User: What chemical problem does the surface of ribosomal RNA large subunit methyltransferase H pose for a 63-residue minibinder?

The target sequence: MQNIDLICIGKMNAKYFAEGVAEYQKRLAAFAAFRIIELPEEKIEEKNASDAVVKKALDKEGKAILSNVRKGAAIVAMCIEGRQISSDELAQFLADRANSGAGDVAFVIGSSHGLSDEVKKAAALRFSMGRITMPHQLARLVLTEQIYRACTINAGMKYHK

The starting binder: GEKISFDEMIPMLEEAREKAKDGDRNLFDALIEIMKRLKNAKNFDGLQDLLKALKDFVEKAKQ

Folding the sequences together gives this model.
């Protein structure tokens, strides 16, 4: 069974979003060993939000992300500048990984400031869900649904129409 | 209005989906499913900032 990790910077504390993610996680258990890993967000005060301070915070978050990626896993970095792909294309990506013999995948969502350059350079795929930044908890829920949708395509289910 | 209902938001998302390219259609499909889910929850008042941001996103996507 393919391991699919969702590695997130920050916590999900809005009840409706957390319940939504938990429901898709339950459904995903039929297709994959799906796991959510929440990592601490580096705190940046508004008055100290220089480019250098933001970069330092992102670099620290990035090292934590990479240390939590399974050996040999393909990293999918969530970023606005990435590729906008169809559900069929995401499904094909997951299937290709599963067939390669080193099929683990880690989807990574950064903080509101994004992801470090190190994480982006390590990514097998830079994935964009749209050119407009979504609230962090919504982005996590949307991505979890998109992963589930891709798995249903690979299983020949009628969820995706 | 300033306060957005789910009954207003879902049709707007469906219209945007019909006009969207394939990559963006998947995003709108996910958002529609999520909004239908949130519509059935008992306490929506804390989600108005989210709904306003989604309305702004949909308006920009119609360009």
């Amino acid at each position: 069974m393919q391991n699919i990790d969702l590695i997130c910077i920050g916590k999900m504390n809005a009840k409706y979003f957390a319940e939504g993610v938990a429901e898709y996680q339950k459904r995903l258990a039929a297709f994959a060993a799906f796991r959510i890993i929440e990592l601490p967000e580096e705190k940046i005060e508004e008055k100290n939000a220089s480019d250098a301070v933001v970069k330092k915070a992102l670099d620290k978050e990035g090292k934590a992300i990479l240390s939590n990626v399974r050996k040999g896993a393909a990293i999918v970095a969530m970023c606005i500048e990435g590729r906008q792909i169809s559900s069929d294309e995401l499904a094909q990506f997951l299937a290709d990984r599963a067939n390669s013999g080193a099929g683990d995948v880690a989807f990574v969502i950064g903080s509101s400031h994004g992801l470090s350059d190190e994480v982006k350079k390590a990514a097998a795929l830079r994935f964009s869900m749209g050119r407009i930044t979504m609230p962090h908890q919504l982005a996590r829920l949307v991505l979890t649904e998109q992963i589930y949708r891709a798995c249903t395509i690979n299983a020949g289910m009628k969820y995706h129409k | 209005g300033e306060k957005i209902s789910f009954d207003e938001m879902i049709p707007m998302l469906e219209e945007a989906r019909e006009k969207a390219k394939d990559g963006d259609r998947n995003l709108f499909d996910a958002l529609i499913e999520i909004m239908k889910r949130l519509k059935n929850a008992k306490n929506f008042d804390g989600l108005q900032d989210l709904l306003k941001a989604l309305k702004d996103f949909v308006e920009k996507a119609k360009q």

Advisor: The site mixes hydrophobic helix faces with charged side chains and loops. A binder must cover the greasy parts while satisfying any polar groups it buries. All structures and outcomes here are computed, and none is measured.

User: The starting binder has no reliable placement, so no contacts can be assigned. What does editing its glycine 23 to tryptophan, in helix 2, do?

Advisor: Predicted binding is essentially unchanged. The binding mode stays uncertain, so the starting design remains the running best.

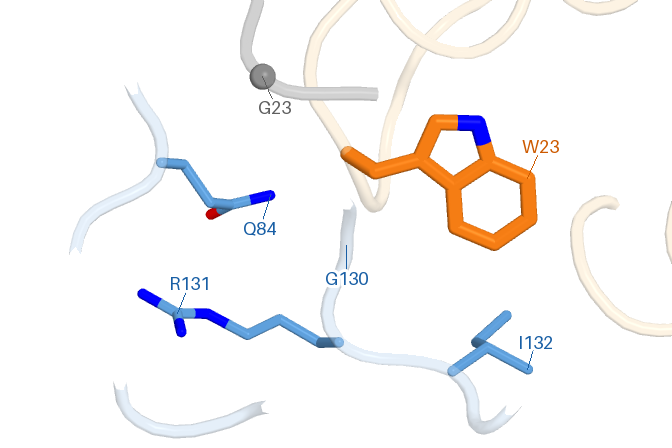
Glycine 23 to tryptophan near target Gln84 and Ile132, with the old binder superimposed on the new pose (old side chain gray, new orange, target blue). These views use one predicted model apiece and draw its polar contacts as dashes; only those that persist from model to model count as bonds in the text.

User: And aspartate 24 to glutamate, next along that helix?

Advisor: The candidate performs about the same in silico. The longer acid brings no dependable contacts and is dropped.

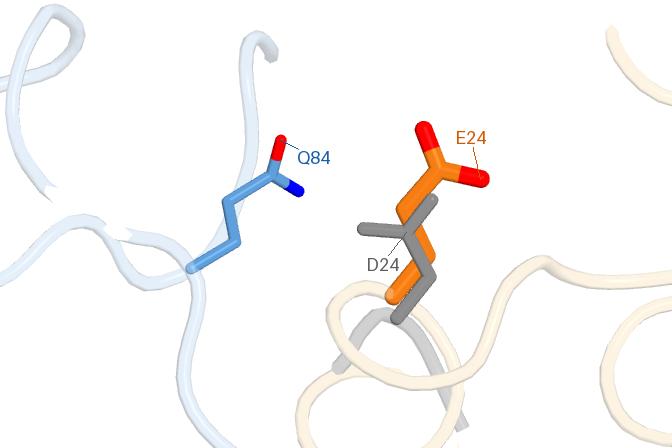
Aspartate 24 to glutamate, with target Gln84.

User: What about asparagine 43 to aspartate, in a binder loop?

Advisor: Again there is no appreciable predicted change. The added charge leaves the placement unresolved.

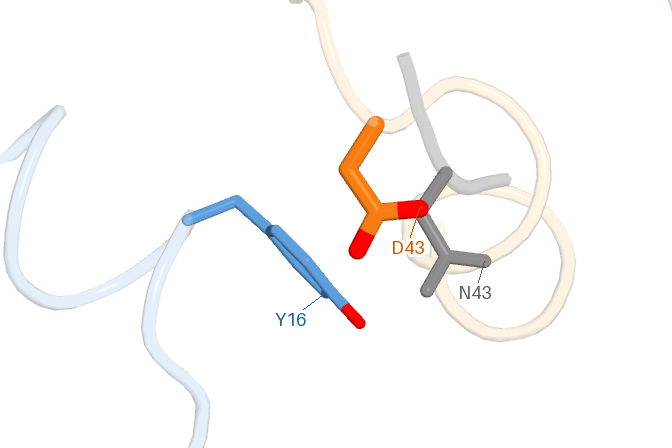
Asparagine 43 to aspartate, with target Tyr16.

User: Back in helix 2, how does leucine 31 to phenylalanine fare?

Advisor: It underperforms the starting design in silico. Neither docks convincingly, so contacts cannot explain the difference.

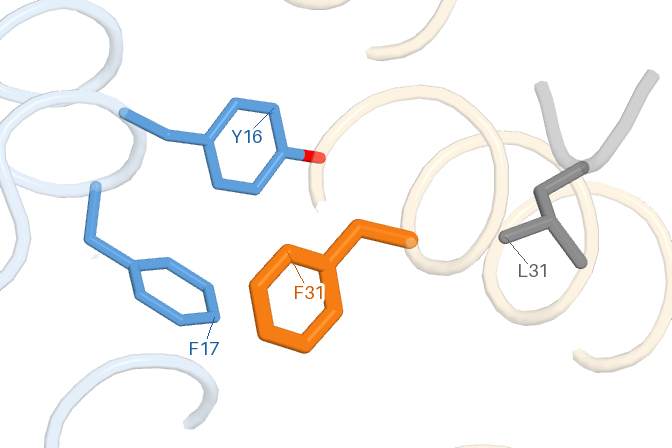
Leucine 31 to phenylalanine near target Tyr16 and Phe17, with the old binder superimposed on the new pose.

User: And asparagine 26 to arginine, also in helix 2?

Advisor: Predicted binding is far stronger, and this becomes the running best. A defined complex appears, with Arg26 hydrogen bonding to the target's Ile85 backbone, Ser87 and Gln146, and resting against Ser86 and Phe127. Arginine's reach and multiple donors probably anchor the binder by linking a target loop to nearby helices.

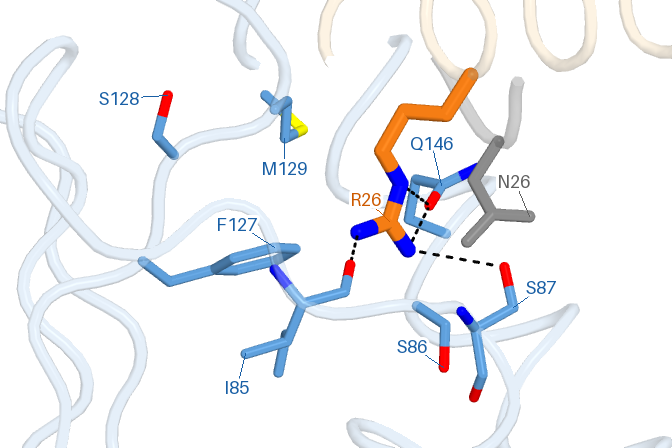
Asparagine 26 to arginine, with target Ile85, Ser86, Ser87, Phe127 and Gln146.

User: Binder Leu38, in helix 2, now lies against target Gly20 and Glu23. What about leucine 38 to tyrosine?

Advisor: The modelled interface deteriorates sharply, and the binder loses its defined placement. A glycine lets helices approach closely, which may leave too little room for tyrosine's ring.

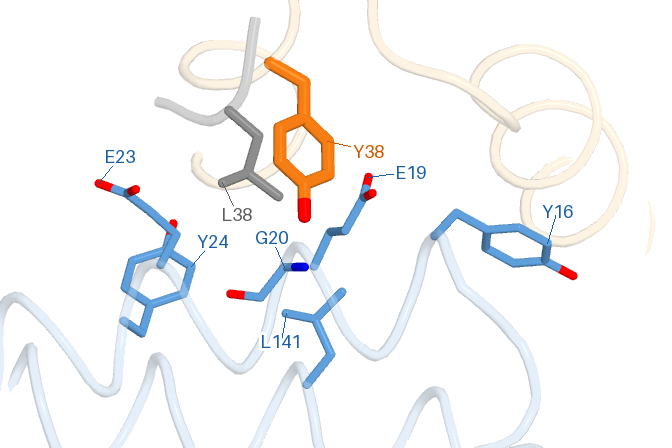
Leucine 38 to tyrosine, with target Gly20, Glu23 and Tyr24.

User: Consider arginine 26 to tyrosine, leucine 31 to valine and isoleucine 34 to threonine. Besides Arg26's network, this involves Leu31 touching target Val142, and Ile34 touching target Tyr24, Leu141, Val142 and Glu145.

Advisor: Predicted binding is much weaker, with no reliable arrangement. Tyrosine cannot reproduce arginine's donors, and the other edits shrink hydrophobic side chains. Any of these could be responsible.

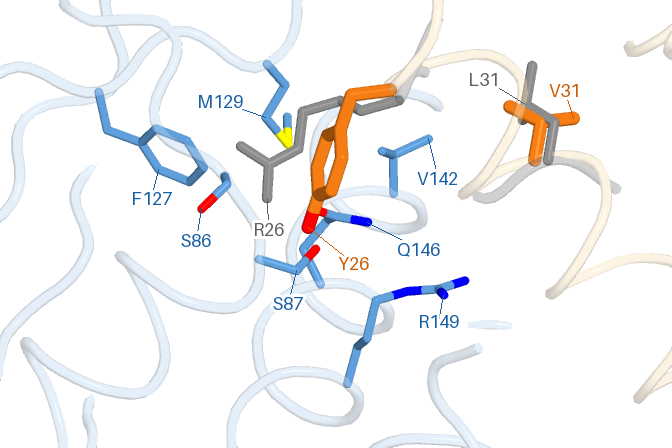
Arginine 26 to tyrosine and leucine 31 to valine, superimposed on the earlier pose, with target Ser87, Val142 and Gln146.

User: What about aspartate 24 to leucine, with the loop edits alanine 41 to methionine and aspartate 45 to asparagine? Asp24 lies along target Gly130 to Ile132, hydrogen bonding to the Arg131 backbone. Ala41 meets target Glu23, and Asp45 grazes target Glu19.

Advisor: This candidate underperforms badly in silico, and its docking becomes uncertain. Leucine's side chain cannot hydrogen bond, a plausible cost, though the loop edits may contribute.

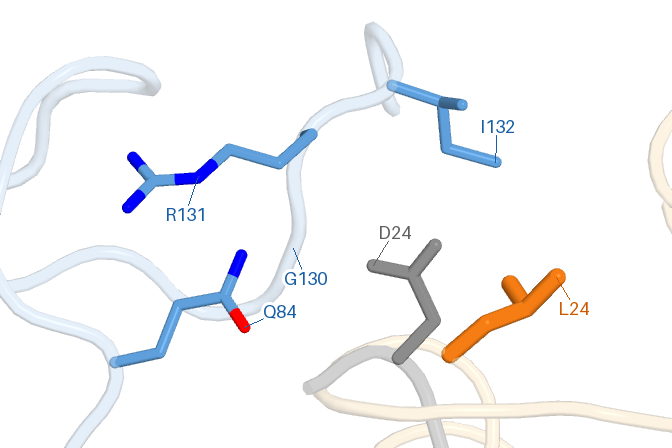
Aspartate 24 to leucine, with target Gly130, Arg131 and Ile132.

User: In helix 3, binder Asp49 rests on target Tyr16. How does aspartate 49 to glycine do?

Advisor: Predicted binding weakens greatly, leaving no settled complex. Glycine offers the ring no side chain and may also loosen the helix.

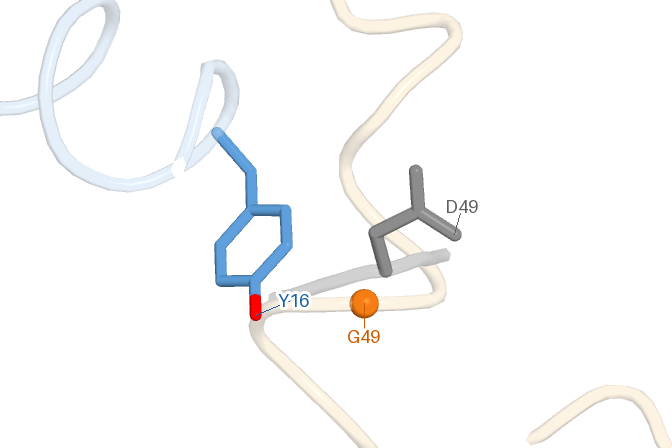
Aspartate 49 to glycine, with target Tyr16.

User: Suppose we combine aspartate 24 to glutamate, alanine 30 to glutamate and leucine 38 to methionine. Asp24 and Leu38 sit as before, while Ala30 brushes target Val142, Glu145, Gln146 and Arg149.

Advisor: The modelled interface deteriorates severely and cannot be placed reliably. Glu30 might crowd the target and repel its Glu145, but the edits are not separated.

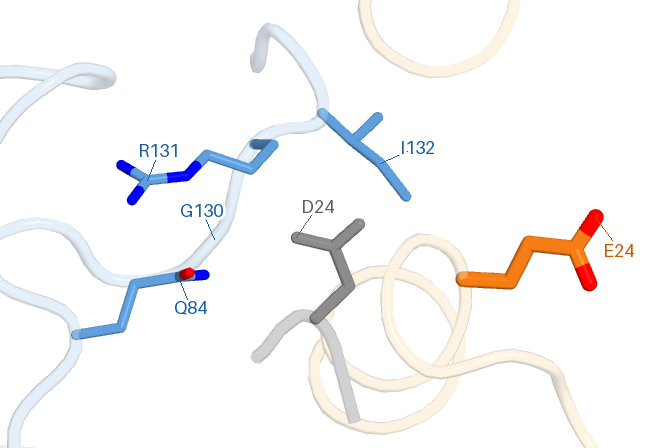
Aspartate 24 to glutamate, superimposed on the earlier pose, with target Gly130, Arg131 and Ile132.

User: What of leucine 27 to phenylalanine, glutamate 33 to asparagine and alanine 53 to serine? On the target, Leu27 touches Ile132, Met134 and Val142, Glu33 touches Tyr159, and Ala53 touches Tyr16 and Phe17.

Advisor: Predicted binding is far weaker, with no trustworthy contacts left. Phenylalanine may overfill a hydrophobic patch, or serine may suit its aromatic neighbours poorly, but neither is tested alone.

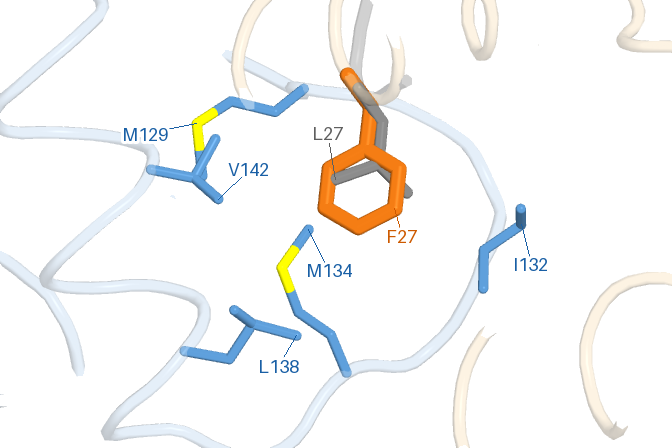
Leucine 27 to phenylalanine, with target Ile132, Met134 and Val142.

User: And leucine 27 to phenylalanine with isoleucine 34 to tryptophan and phenylalanine 57 to tyrosine? Leu27 and Ile34 occupy their hydrophobic patches, and Phe57, in helix 3, covers target Ile132, Met134, Pro135 and Leu138.

Advisor: The candidate underperforms by a wide margin in silico, and the binding mode dissolves. Every edit adds bulk, so collective crowding is a reasonable guess.

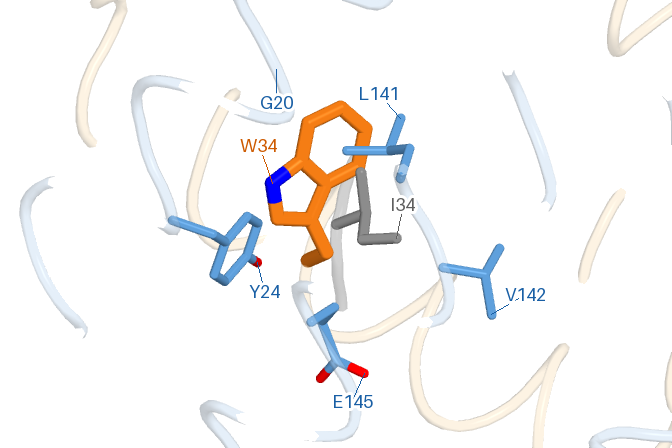
Isoleucine 34 to tryptophan, superimposed on the earlier pose, with target Tyr24, Leu141 and Val142.

User: Binder Arg37, in helix 2, contacts target Tyr24, Tyr159 and the similarly charged Arg27. What does arginine 37 to threonine do?

Advisor: The modelled interface improves greatly, making this the running best. Thr37 sits against target Tyr24 and hydrogen bonds to it. Binder Phe44 gains contact with target Tyr16, and the binder's Asp45 backbone bonds to target Glu19, while binder Leu31 and Leu50 ease away from target Val142 and Tyr16, respectively. Relieving charge repulsion while adding a short polar contact probably explains the gain.

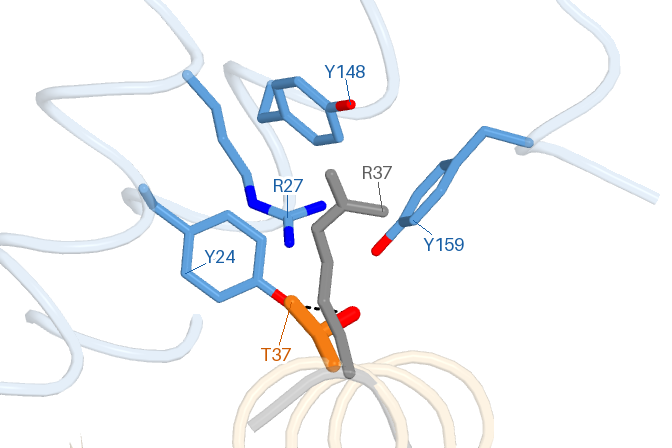
Arginine 37 to threonine, with target Tyr24, Arg27 and Tyr159.

User: What about aspartate 24 to asparagine, arginine 26 to glutamine and phenylalanine 44 to glutamate? Asp24 holds the target's Arg131 backbone, Arg26 keeps its network and also touches target Met129, and the loop residue Phe44 meets target Tyr16 and Glu19.

Advisor: Predicted binding is much weaker, although the binder stays docked. Asn24 keeps the backbone bond. Gln26 still bonds to target Ile85 and Gln146 but loses Ser87, Phe127 and Met129. Glu44 finds no stable partner, and binder Lys42 forms a salt bridge with target Glu19. The thinner network and missing ring may both matter.

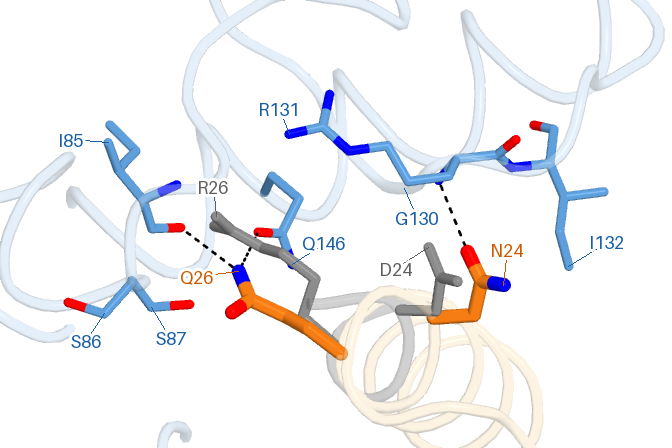
Arginine 26 to glutamine and aspartate 24 to asparagine, with target Ile85, Ser87, Arg131 and Gln146.

User: How about isoleucine 34 to asparagine, aspartate 45 to glutamate and leucine 50 to glutamine? Ile34 covers target Tyr24, Leu141 and Val142, Asp45's backbone bonds to target Glu19, and Leu50 skims target Tyr16, Phe17 and Leu141.

Advisor: The modelled interface deteriorates heavily, leaving no credible placement. Putting amides against hydrophobic surface is a likely cost, though no single edit can be blamed.

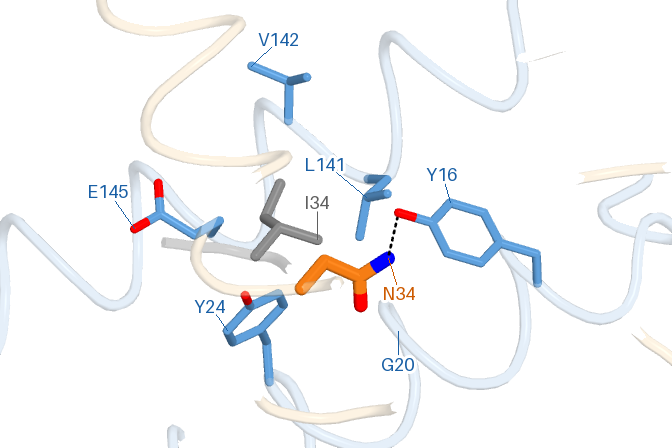
Isoleucine 34 to asparagine, with target Tyr24, Leu141 and Val142.

User: Binder Ala41 still touches target Glu23. What does alanine 41 to methionine do alone?

Advisor: It substantially underperforms the running best in silico. Met41 contacts target Glu19 instead, and binder Leu27, Leu38 and Ala53 lose target Ile132, Glu23 and Tyr16, respectively. Other contacts form, including a salt bridge from binder Asp45 to target Lys15, but the longer side chain seems to shift the binder into a poorer fit.

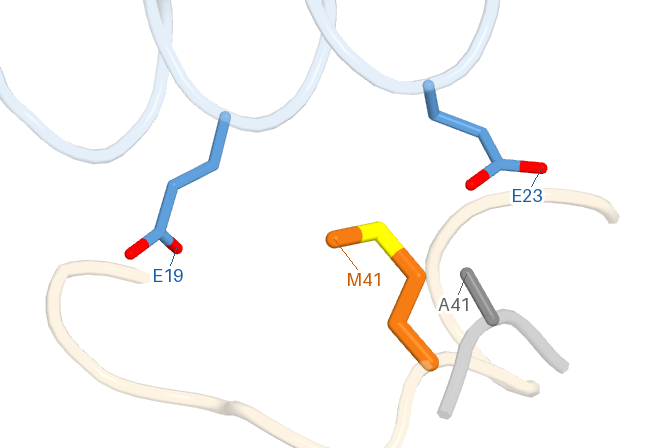
Alanine 41 to methionine, with target Glu19 and Glu23.

User: And alanine 30 to serine, glutamate 33 to arginine and aspartate 49 to lysine? Ala30 lightly touches target Val142, Glu145, Gln146 and Arg149, Glu33 meets target Tyr159, and Asp49 meets target Tyr16.

Advisor: This candidate outperforms the running best in silico and replaces it. Ser30 hydrogen bonds to target Glu145 and Gln146. Arg33 lies against target Tyr159 and bonds to its backbone, despite the like charge of target Arg149 nearby. Lys49 keeps the Tyr16 contact. Binder Arg26 adds a bond to the target's Ser86 backbone but leaves Met129. The new hydrogen bonds plausibly help, though the credit cannot be divided.

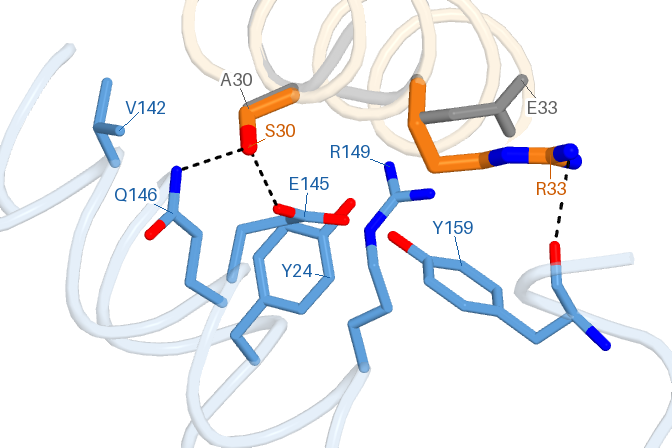
Glutamate 33 to arginine and alanine 30 to serine, with target Glu145, Gln146, Arg149 and Tyr159.

User: Which design is best overall?

Advisor: The one carrying Arg26, Ser30, Arg33, Thr37 and Lys49. Its modelled interface is well defined, and its predicted binding is far stronger than the starting design's.

Its sequence: GEKISFDEMIPMLEEAREKAKDGDRRLFDSLIRIMKTLKNAKNFDGLQKLLKALKDFVEKAKQ

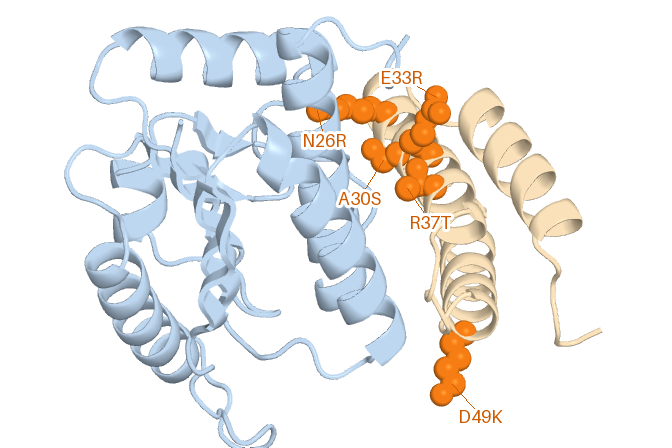
The whole final complex, with the target pale blue, the binder pale orange and side chains that differ from the start as orange spheres.

User: What does this target want from a binder?

Advisor: The predictions most clearly favor arginine at binder position 26, bonding to target Ile85 through Ser87 and Gln146, and a small polar threonine at 37, facing target Tyr24. Serine at 30, arginine at 33 and lysine at 49 are favored as a group. Binder Asp24 supplies a hydrogen bond to the target's Arg131 backbone.

Binder Leu27, Ile34 and Phe57 cover the hydrophobic surface around target Ile132, Met134, Leu138 and Val142, while binder Leu50 and Ala53 meet target Tyr16. The predictions favor keeping their size and nonpolar character, although that evidence comes from combined edits. They argue against tyrosine at binder position 38, methionine at 41, glycine at 49, and a positive charge at 37 beside target Arg27.